Designing a minibinder against an actinomycete metal-dependent phosphohydrolase

How can a small protein grip a surface where greasy side chains, charged groups and a glycine-rich loop lie close together? It has to cover nonpolar patches while finding partners for the polar groups it shields from water. This is the problem posed by our target, a metal-dependent phosphohydrolase from Actinomycetes.

Target sequence: MTCAHDDQLVRRWVELAGEPAARFGRELISRYREPHRRYHTAEHLARMLDFVDFLEAGAESSGPVPRTPSIAVRYAVWFHDAVYQVDGPGSSGPGNEERSARLAGEVLRAMGLPGALAVEVSRLVRCTAEHRVHTTDHDGAVLCDADLAILGSGDRAYRRYAEQIRQEYRAVPEPQFRAGRAAVLRSLLGRIAIYNTARARALLESKARVNIAAELERLTTRA

Starting binder, 64 residues: MEKKLNKFKDKNAKLKDFEIEQISWDEFDRLAGSESEVKPSPLAQVFLLKDKDGNFYAAIYPFL

Predicted structure:
Amino acid sequence: MTCAHDDQLVRRWVELAGEPAARFGRELISRYREPHRRYHTAEHLARMLDFVDFLEAGAESSGPVPRTPSIAVRYAVWFHDAVYQVDGPGSSGPGNEERSARLAGEVLRAMGLPGALAVEVSRLVRCTAEHRVHTTDHDGAVLCDADLAILGSGDRAYRRYAEQIRQEYRAVPEPQFRAGRAAVLRSLLGRIAIYNTARARALLESKARVNIAAELERLTTRA
Amino acid sequence: MEKKLNKFKDKNAKLKDFEIEQISWDEFDRLAGSESEVKPSPLAQVFLLKDKDGNFYAAIYPFL
């Protein structure tokens, strides 16, 4: 079990990106500590990195060839919520996920990393807008499942998460929040599968559907 | 029919500074025009925001 801790996150960043890039990791951590964040915090970042480790270590061991851990997926985790603005207009232009993807491309190039890596990380970050990937997109599947892992959590953890989301969107009036969140949750339930990897589906799919249905009941009966 | 979405640049503006209305993705596409790079998403809801000067903006929220 990994608790969110800035020293641990700095070490993980340096292991990924190297000591000369440490300042970029500290800047990213400061974004995940912004005071408006309740769920989308440094703790979320740390849990996603741990779940990516888990998914890559276990689920693919049954395949014909063990997979090498993806540095692109790990960069994508770091950047996927780097831009997170929910108390104001985003503009008629790109939303948070697209702005995070553009930031990833800019920062990775500033770090001197290959353009192809920057392009792939930006692509992966964009996948977190819909959490739907092609069947051959293993890295996208791992990233998206890690981002949605909370949905399959225990009842107490799920309710805490749902309350944290309400708090992040506190500026949205209650009727609009309830209708909007319910619509998004119905879209997830409407999918044949919420999770893309076999391991995440086996571990989380059934509980996620129970959790979402229970929240939808609460959202639609409070009015 | 001539409503147009503006590009918002004021980082100090808060959601409370706007009249807010939830709209469909079809309406967003119509207001944003053919040059918009924003794609409809079933995991996000679109809100039309109107400031005191009558300008329109969008907020796209996943609520996740």

All structures and outcomes here are computed, and none is measured in the laboratory. Each mutation is made in the binder and judged against the baseline, meaning the best design so far.

Problem. Pro42, in a binder loop, hydrogen-bonds through its backbone to the target's Ser187. What does Pro42→Asp do?

Solution. It is expected to help, and the mutant becomes the baseline. Asp42 keeps the backbone bond, rests against Ser187 and forms salt bridges with the target's Arg132 and Arg191. Placing a negative charge beside these arginines probably explains the gain.

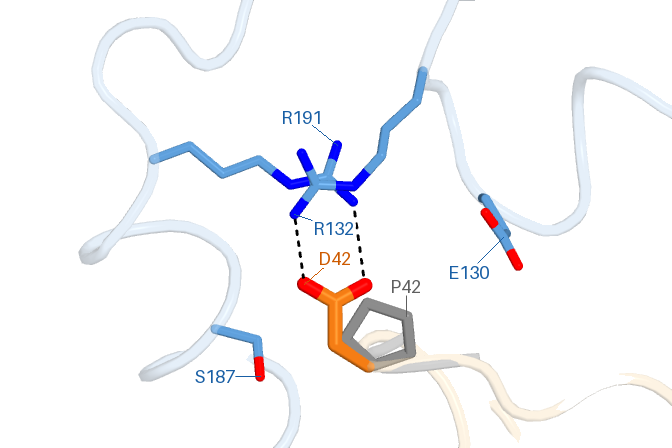
Pro42→Asp, with the old side chain gray, the new one orange, and target residues Glu130, Arg132, Ser187 and Arg191 blue. Each close-up shows one of several predicted models, with close polar atoms joined by dashes; the discussion ignores those that don't recur across predictions.

Problem. Tyr61, on the binder's third strand, lies against the target's Val86, Tyr169 and Val172 and hydrogen-bonds to the backbone of Val86 and Gly88. How does Tyr61→Phe fare?

Solution. This mutation is expected to hurt. The ring keeps its neighbors, but the hydrogen bonds disappear, as does one between binder Asn6 and target Ser92. The hydroxyl seems to fasten the ring to the target's loop.

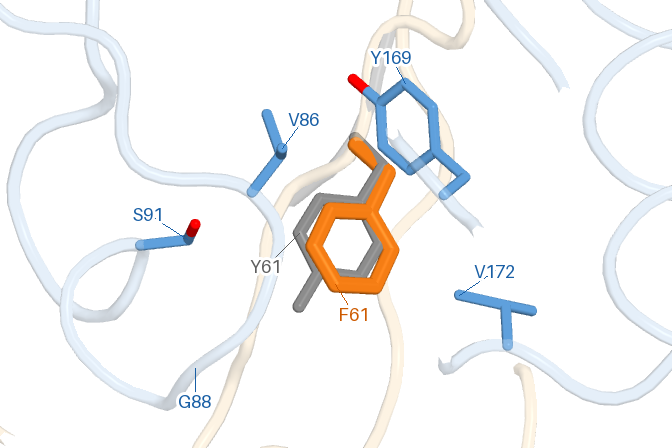
Tyr61→Phe among target residues Val86, Gly88, Tyr169 and Val172.

Problem. The binder's Asp42 now pairs with target Arg132 and Arg191 and touches Ser187. What follows from Asp42→Phe?

Solution. The swap is expected to hurt. Phe42 retains the backbone bond to Ser187, and binder Ser41 gains a hydrogen bond to target Glu130, but that apparently cannot repay the lost salt bridges.

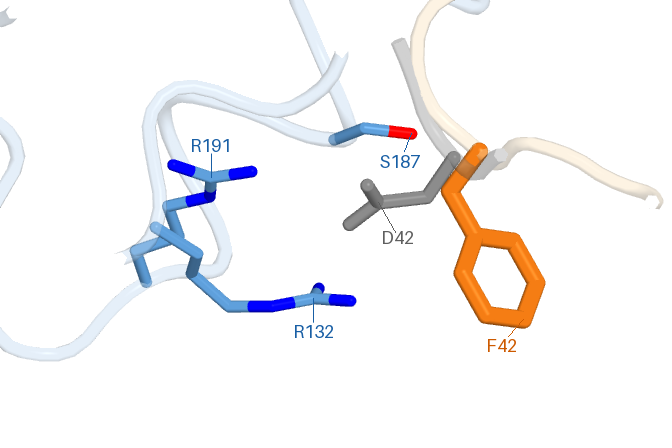
Asp42→Phe beside target residues Arg132, Ser187 and Arg191.

Problem. Next along the binder loop, Leu43 nestles against the target's Glu130, Val184, Leu188 and Arg191. What happens with Leu43→Lys?

Solution. Lysine here is expected to hurt. It gains a hydrogen bond to target His131, but leaves Val184 and brings its positive charge near Arg191. Repulsion and poorer nonpolar packing likely outweigh the new bond.

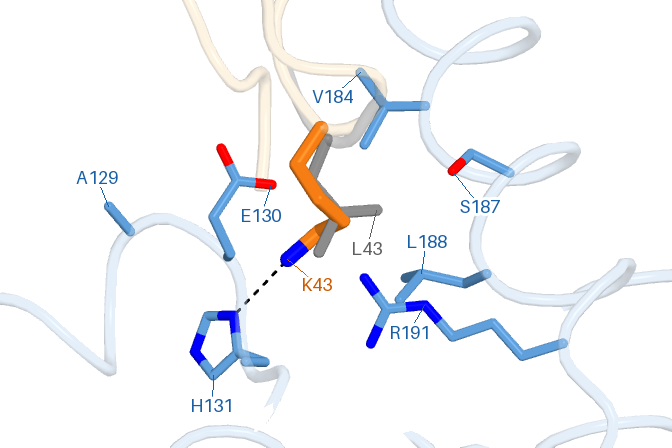
Leu43→Lys with target residues Glu130, His131, Val184, Leu188 and Arg191.

Problem. Leu64 ends the binder chain, touching target Val184 and Leu188 while its backbone hydrogen-bonds to target His40. What is the effect of Leu64→Phe?

Solution. It is expected to hurt. The bond to His40 survives, but the ring trades leucine's partners for the target's His131 and Leu148. Both side chains are hydrophobic, so shape is the probable difference.

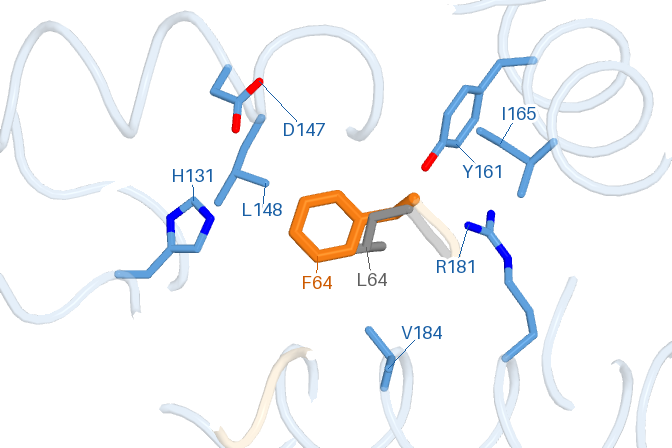
Leu64→Phe with target residues His131, Leu148, Tyr161 and Val184.

Problem. The binder's loop residue Pro40 only grazes target Glu130. How does Pro40→Glu compare with the baseline?

Solution. This mutation is expected to hurt badly, and the mutant cannot be placed reliably on the target, leaving no contacts to explain why. Proline may hold the loop in shape, or the new acid may repel Glu130.

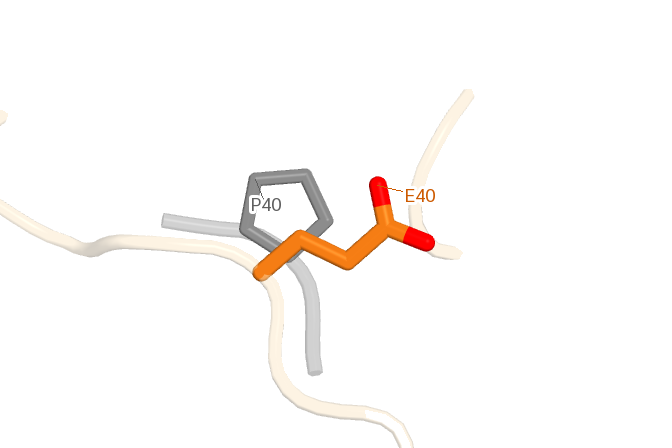
Pro40→Glu, with no target residue near enough to be drawn.

Problem. Return to binder Leu43 and its target neighbors Glu130, Val184, Leu188 and Arg191. Does moving a side-chain branch, as in Leu43→Ile, matter?

Solution. Yes, it is expected to hurt. Ile43 keeps the other neighbors but loses Arg191. Binder Asp42 also stops resting on target Ser187 and sits near the like-charged Glu130. Despite new contacts from binder Ser41 and Gln45, branching closer to the backbone seems to shift the loop unfavorably.

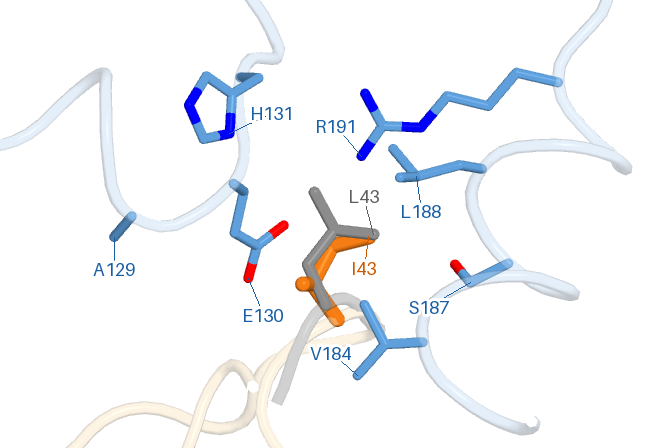
Leu43→Ile with target residues Glu130, Val184, Leu188 and Arg191.

Problem. Binder Asp42 still bridges target Arg132 and Arg191. What about Asp42→Tyr, which offers a ring with a polar tip?

Solution. Tyrosine is expected to hurt. It makes backbone hydrogen bonds with target Glu130 and Ser187, but no salt bridges. Taken with the phenylalanine mutant, this suggests that charge is worth more than bulk here.

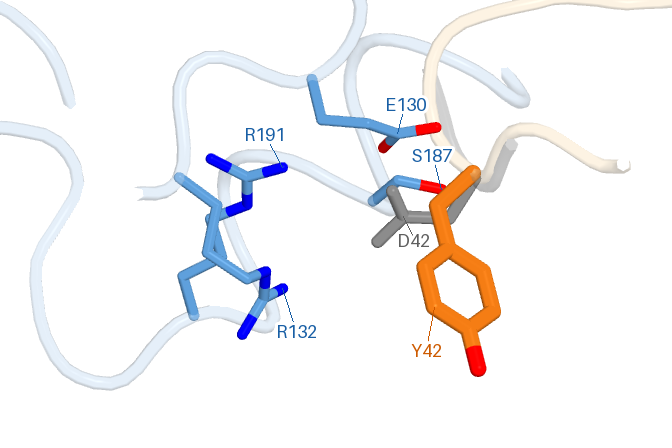
Asp42→Tyr beside target residues Glu130, Arg132, Ser187 and Arg191.

Problem. In the same binder loop, Ser41 brushes the target's Ala129 and Glu130. What does Ser41→Asp bring?

Solution. It is expected to hurt severely, and no trustworthy bound arrangement emerges. Repulsion from Glu130 is a plausible cause, though no contacts confirm it. An acid that suits one position need not suit its neighbor.

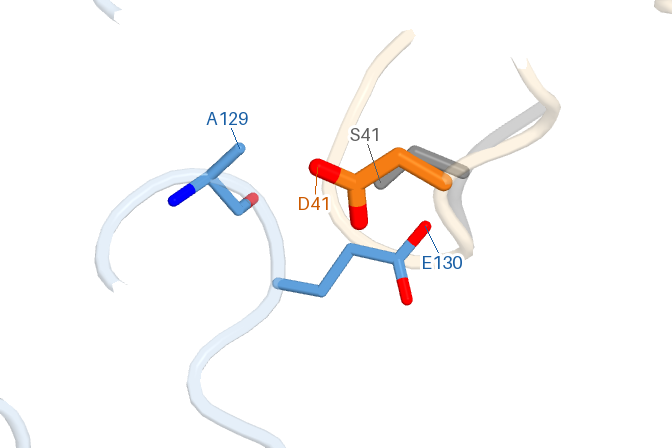
Ser41→Asp laid onto the baseline's pose, near target Ala129 and Glu130.

Problem. The binder's loop residue Ala44 makes glancing contact with target Val184. What comes of removing its methyl group with Ala44→Gly?

Solution. The effect is expected to be about neutral, so the baseline stays. Gly44 has no lasting target contact, while binder Gln45 exchanges target Ala183 for Val184. The methyl group apparently contributes little.

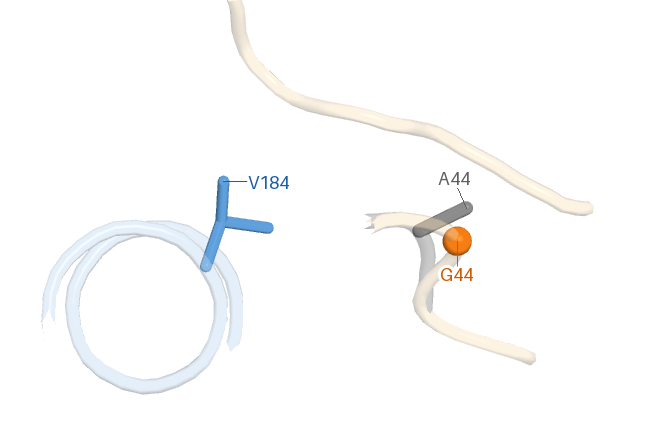
Ala44→Gly next to target Val184.

Problem. Binder Tyr61 sets its ring against target Val86, Tyr169 and Val172, and bonds to the backbone of Val86 and Gly88. How does Tyr61→Ser, a hydroxyl on a short side chain, perform?

Solution. Serine is expected to hurt greatly, leaving the binder's position uncertain. It is probably too short either to fill the ring's space or to reach the target's backbone.

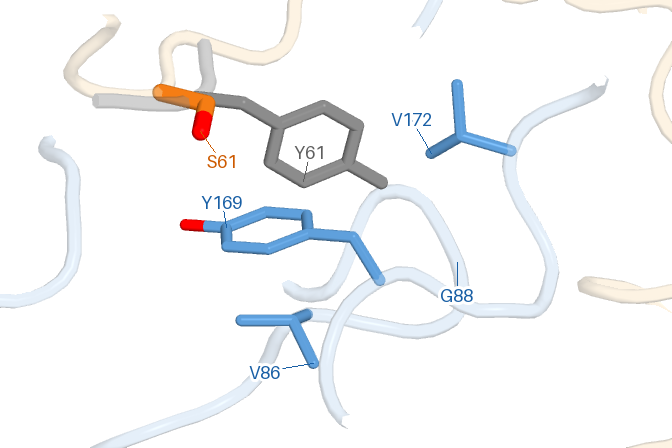
Tyr61→Ser laid onto the baseline's pose, with target Val86, Gly88, Tyr169 and Val172.

Problem. Phe63, in the binder's tail, sits among target Tyr169, Val172, Phe177, Gly180 and Arg181, with backbone hydrogen bonds to Tyr169 and Arg181. What does Phe63→Asp do?

Solution. This change is expected to hurt a great deal, and it yields no dependable model of the complex. The likely reason is that a small charged group leaves a largely nonpolar pocket unfilled and is costly to strip of water.

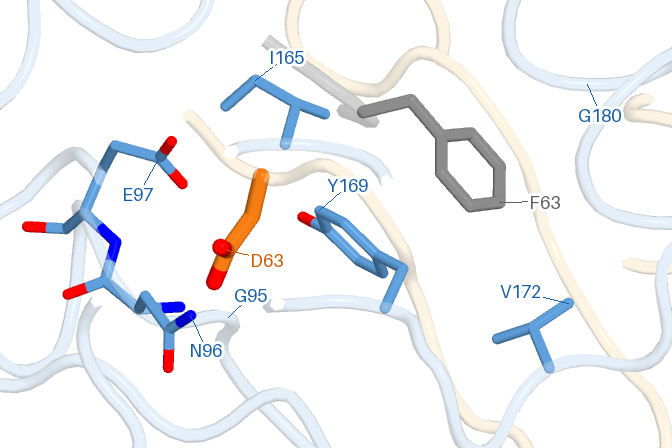
Phe63→Asp laid onto the baseline's pose, with target Glu97, Ile165, Tyr169, Val172 and Gly180.

Problem. Between the binder's Tyr61 and Phe63, loop residue Pro62 lightly touches target Glu97, Tyr169 and Val184. What results from Pro62→Ser?

Solution. The mutation is expected to help and joins Asp42 in the baseline. Ser62 touches the same residues just as lightly, so contacts do not explain the gain. Perhaps a freer backbone lets the flanking rings settle. The bond from binder Asn6 to target Ser92 vanishes here, as in several poorer mutants, so its loss is a weak guide to outcome.

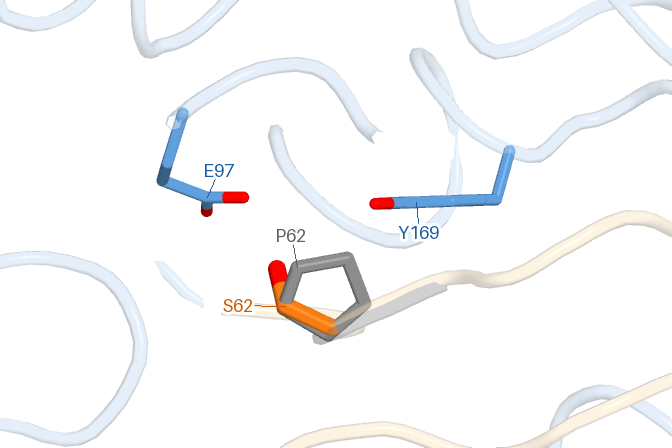
Pro62→Ser near target residues Glu97 and Tyr169.

Problem. Ile20, on the binder's first strand, leans on target Pro173. How does Ile20→Trp turn out?

Solution. Tryptophan is expected to help, and it is carried forward. It spans the target's Val172, Pro173 and Gln176, and this broader coverage is the likely benefit. Other contacts shift too: binder Asn6 gains a backbone hydrogen bond to target Ser91, while binder Leu15 loses one to target Asp87.

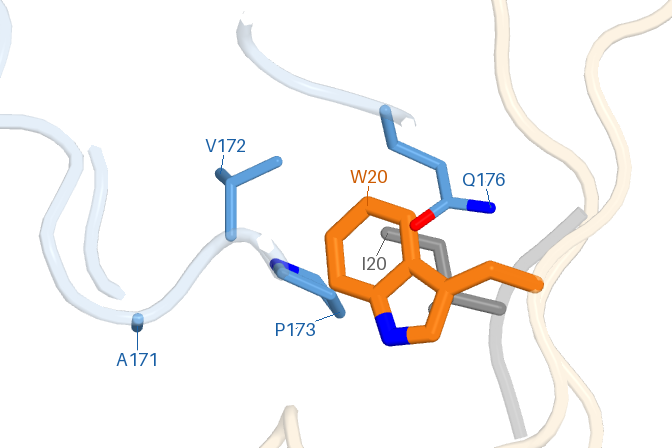
Ile20→Trp with target residues Ala171, Val172, Pro173 and Gln176.

Problem. In this baseline, binder Tyr61 bonds to the backbone of target Val86 and contacts Val86, Tyr169 and Val172. What happens with Tyr61→Val?

Solution. Valine is expected to hurt sharply, and the baseline stands. Val61 reaches only Tyr169, and the binder's Asn6, Lys16 and Glu37 lose contacts as well. Tyrosine's length and hydroxyl may help position the wider interface.

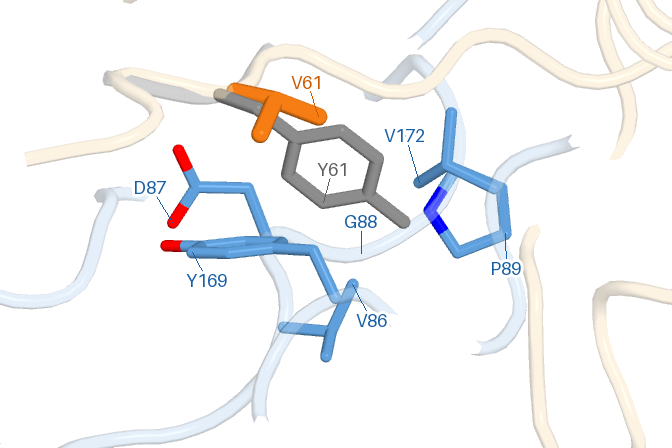
Tyr61→Val with target residues Val86, Gly88, Tyr169 and Val172.

The best design carries Ile20→Trp/Pro42→Asp/Pro62→Ser. Together these mutations are expected to help greatly relative to the start, and the interface is predicted with confidence.

Final binder: MEKKLNKFKDKNAKLKDFEWEQISWDEFDRLAGSESEVKPSDLAQVFLLKDKDGNFYAAIYSFL

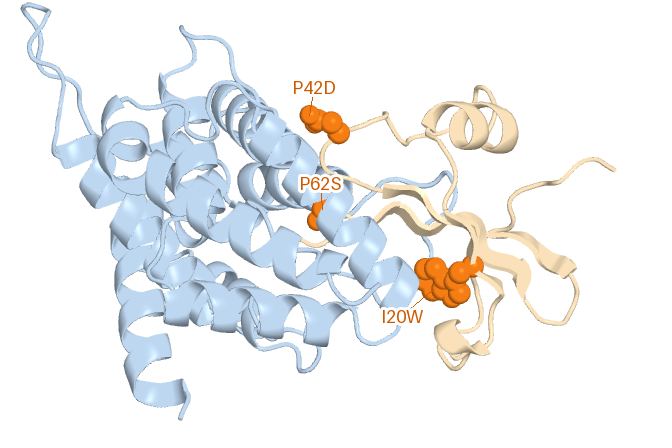
The whole final complex, with the target pale blue, the binder pale orange and the side chains that differ from the start as orange spheres.

What does this target want from a binder? The predictions favor aromatic anchors at binder positions 61 and 63: a tyrosine that both packs and bonds to the target's backbone at Val86, and a phenylalanine among the target's Tyr169, Val172 and Phe177. Leucines at binder positions 43 and 64 cover target Val184 and Leu188, and outperform the replacements tried. The predictions also favor aspartate at 42, facing target Arg132 and Arg191, a broad tryptophan at 20 over target Pro173, and serine rather than proline at 62. Position 44 accepts alanine or glycine.

The predictions argue against trimming the aromatic anchors, trading Asp42 for an uncharged ring, or placing lysine at 43 near target Arg191. They also disfavor acids at binder positions 40 and 41, near target Glu130, where proline and serine are worth keeping despite their modest contact with the target.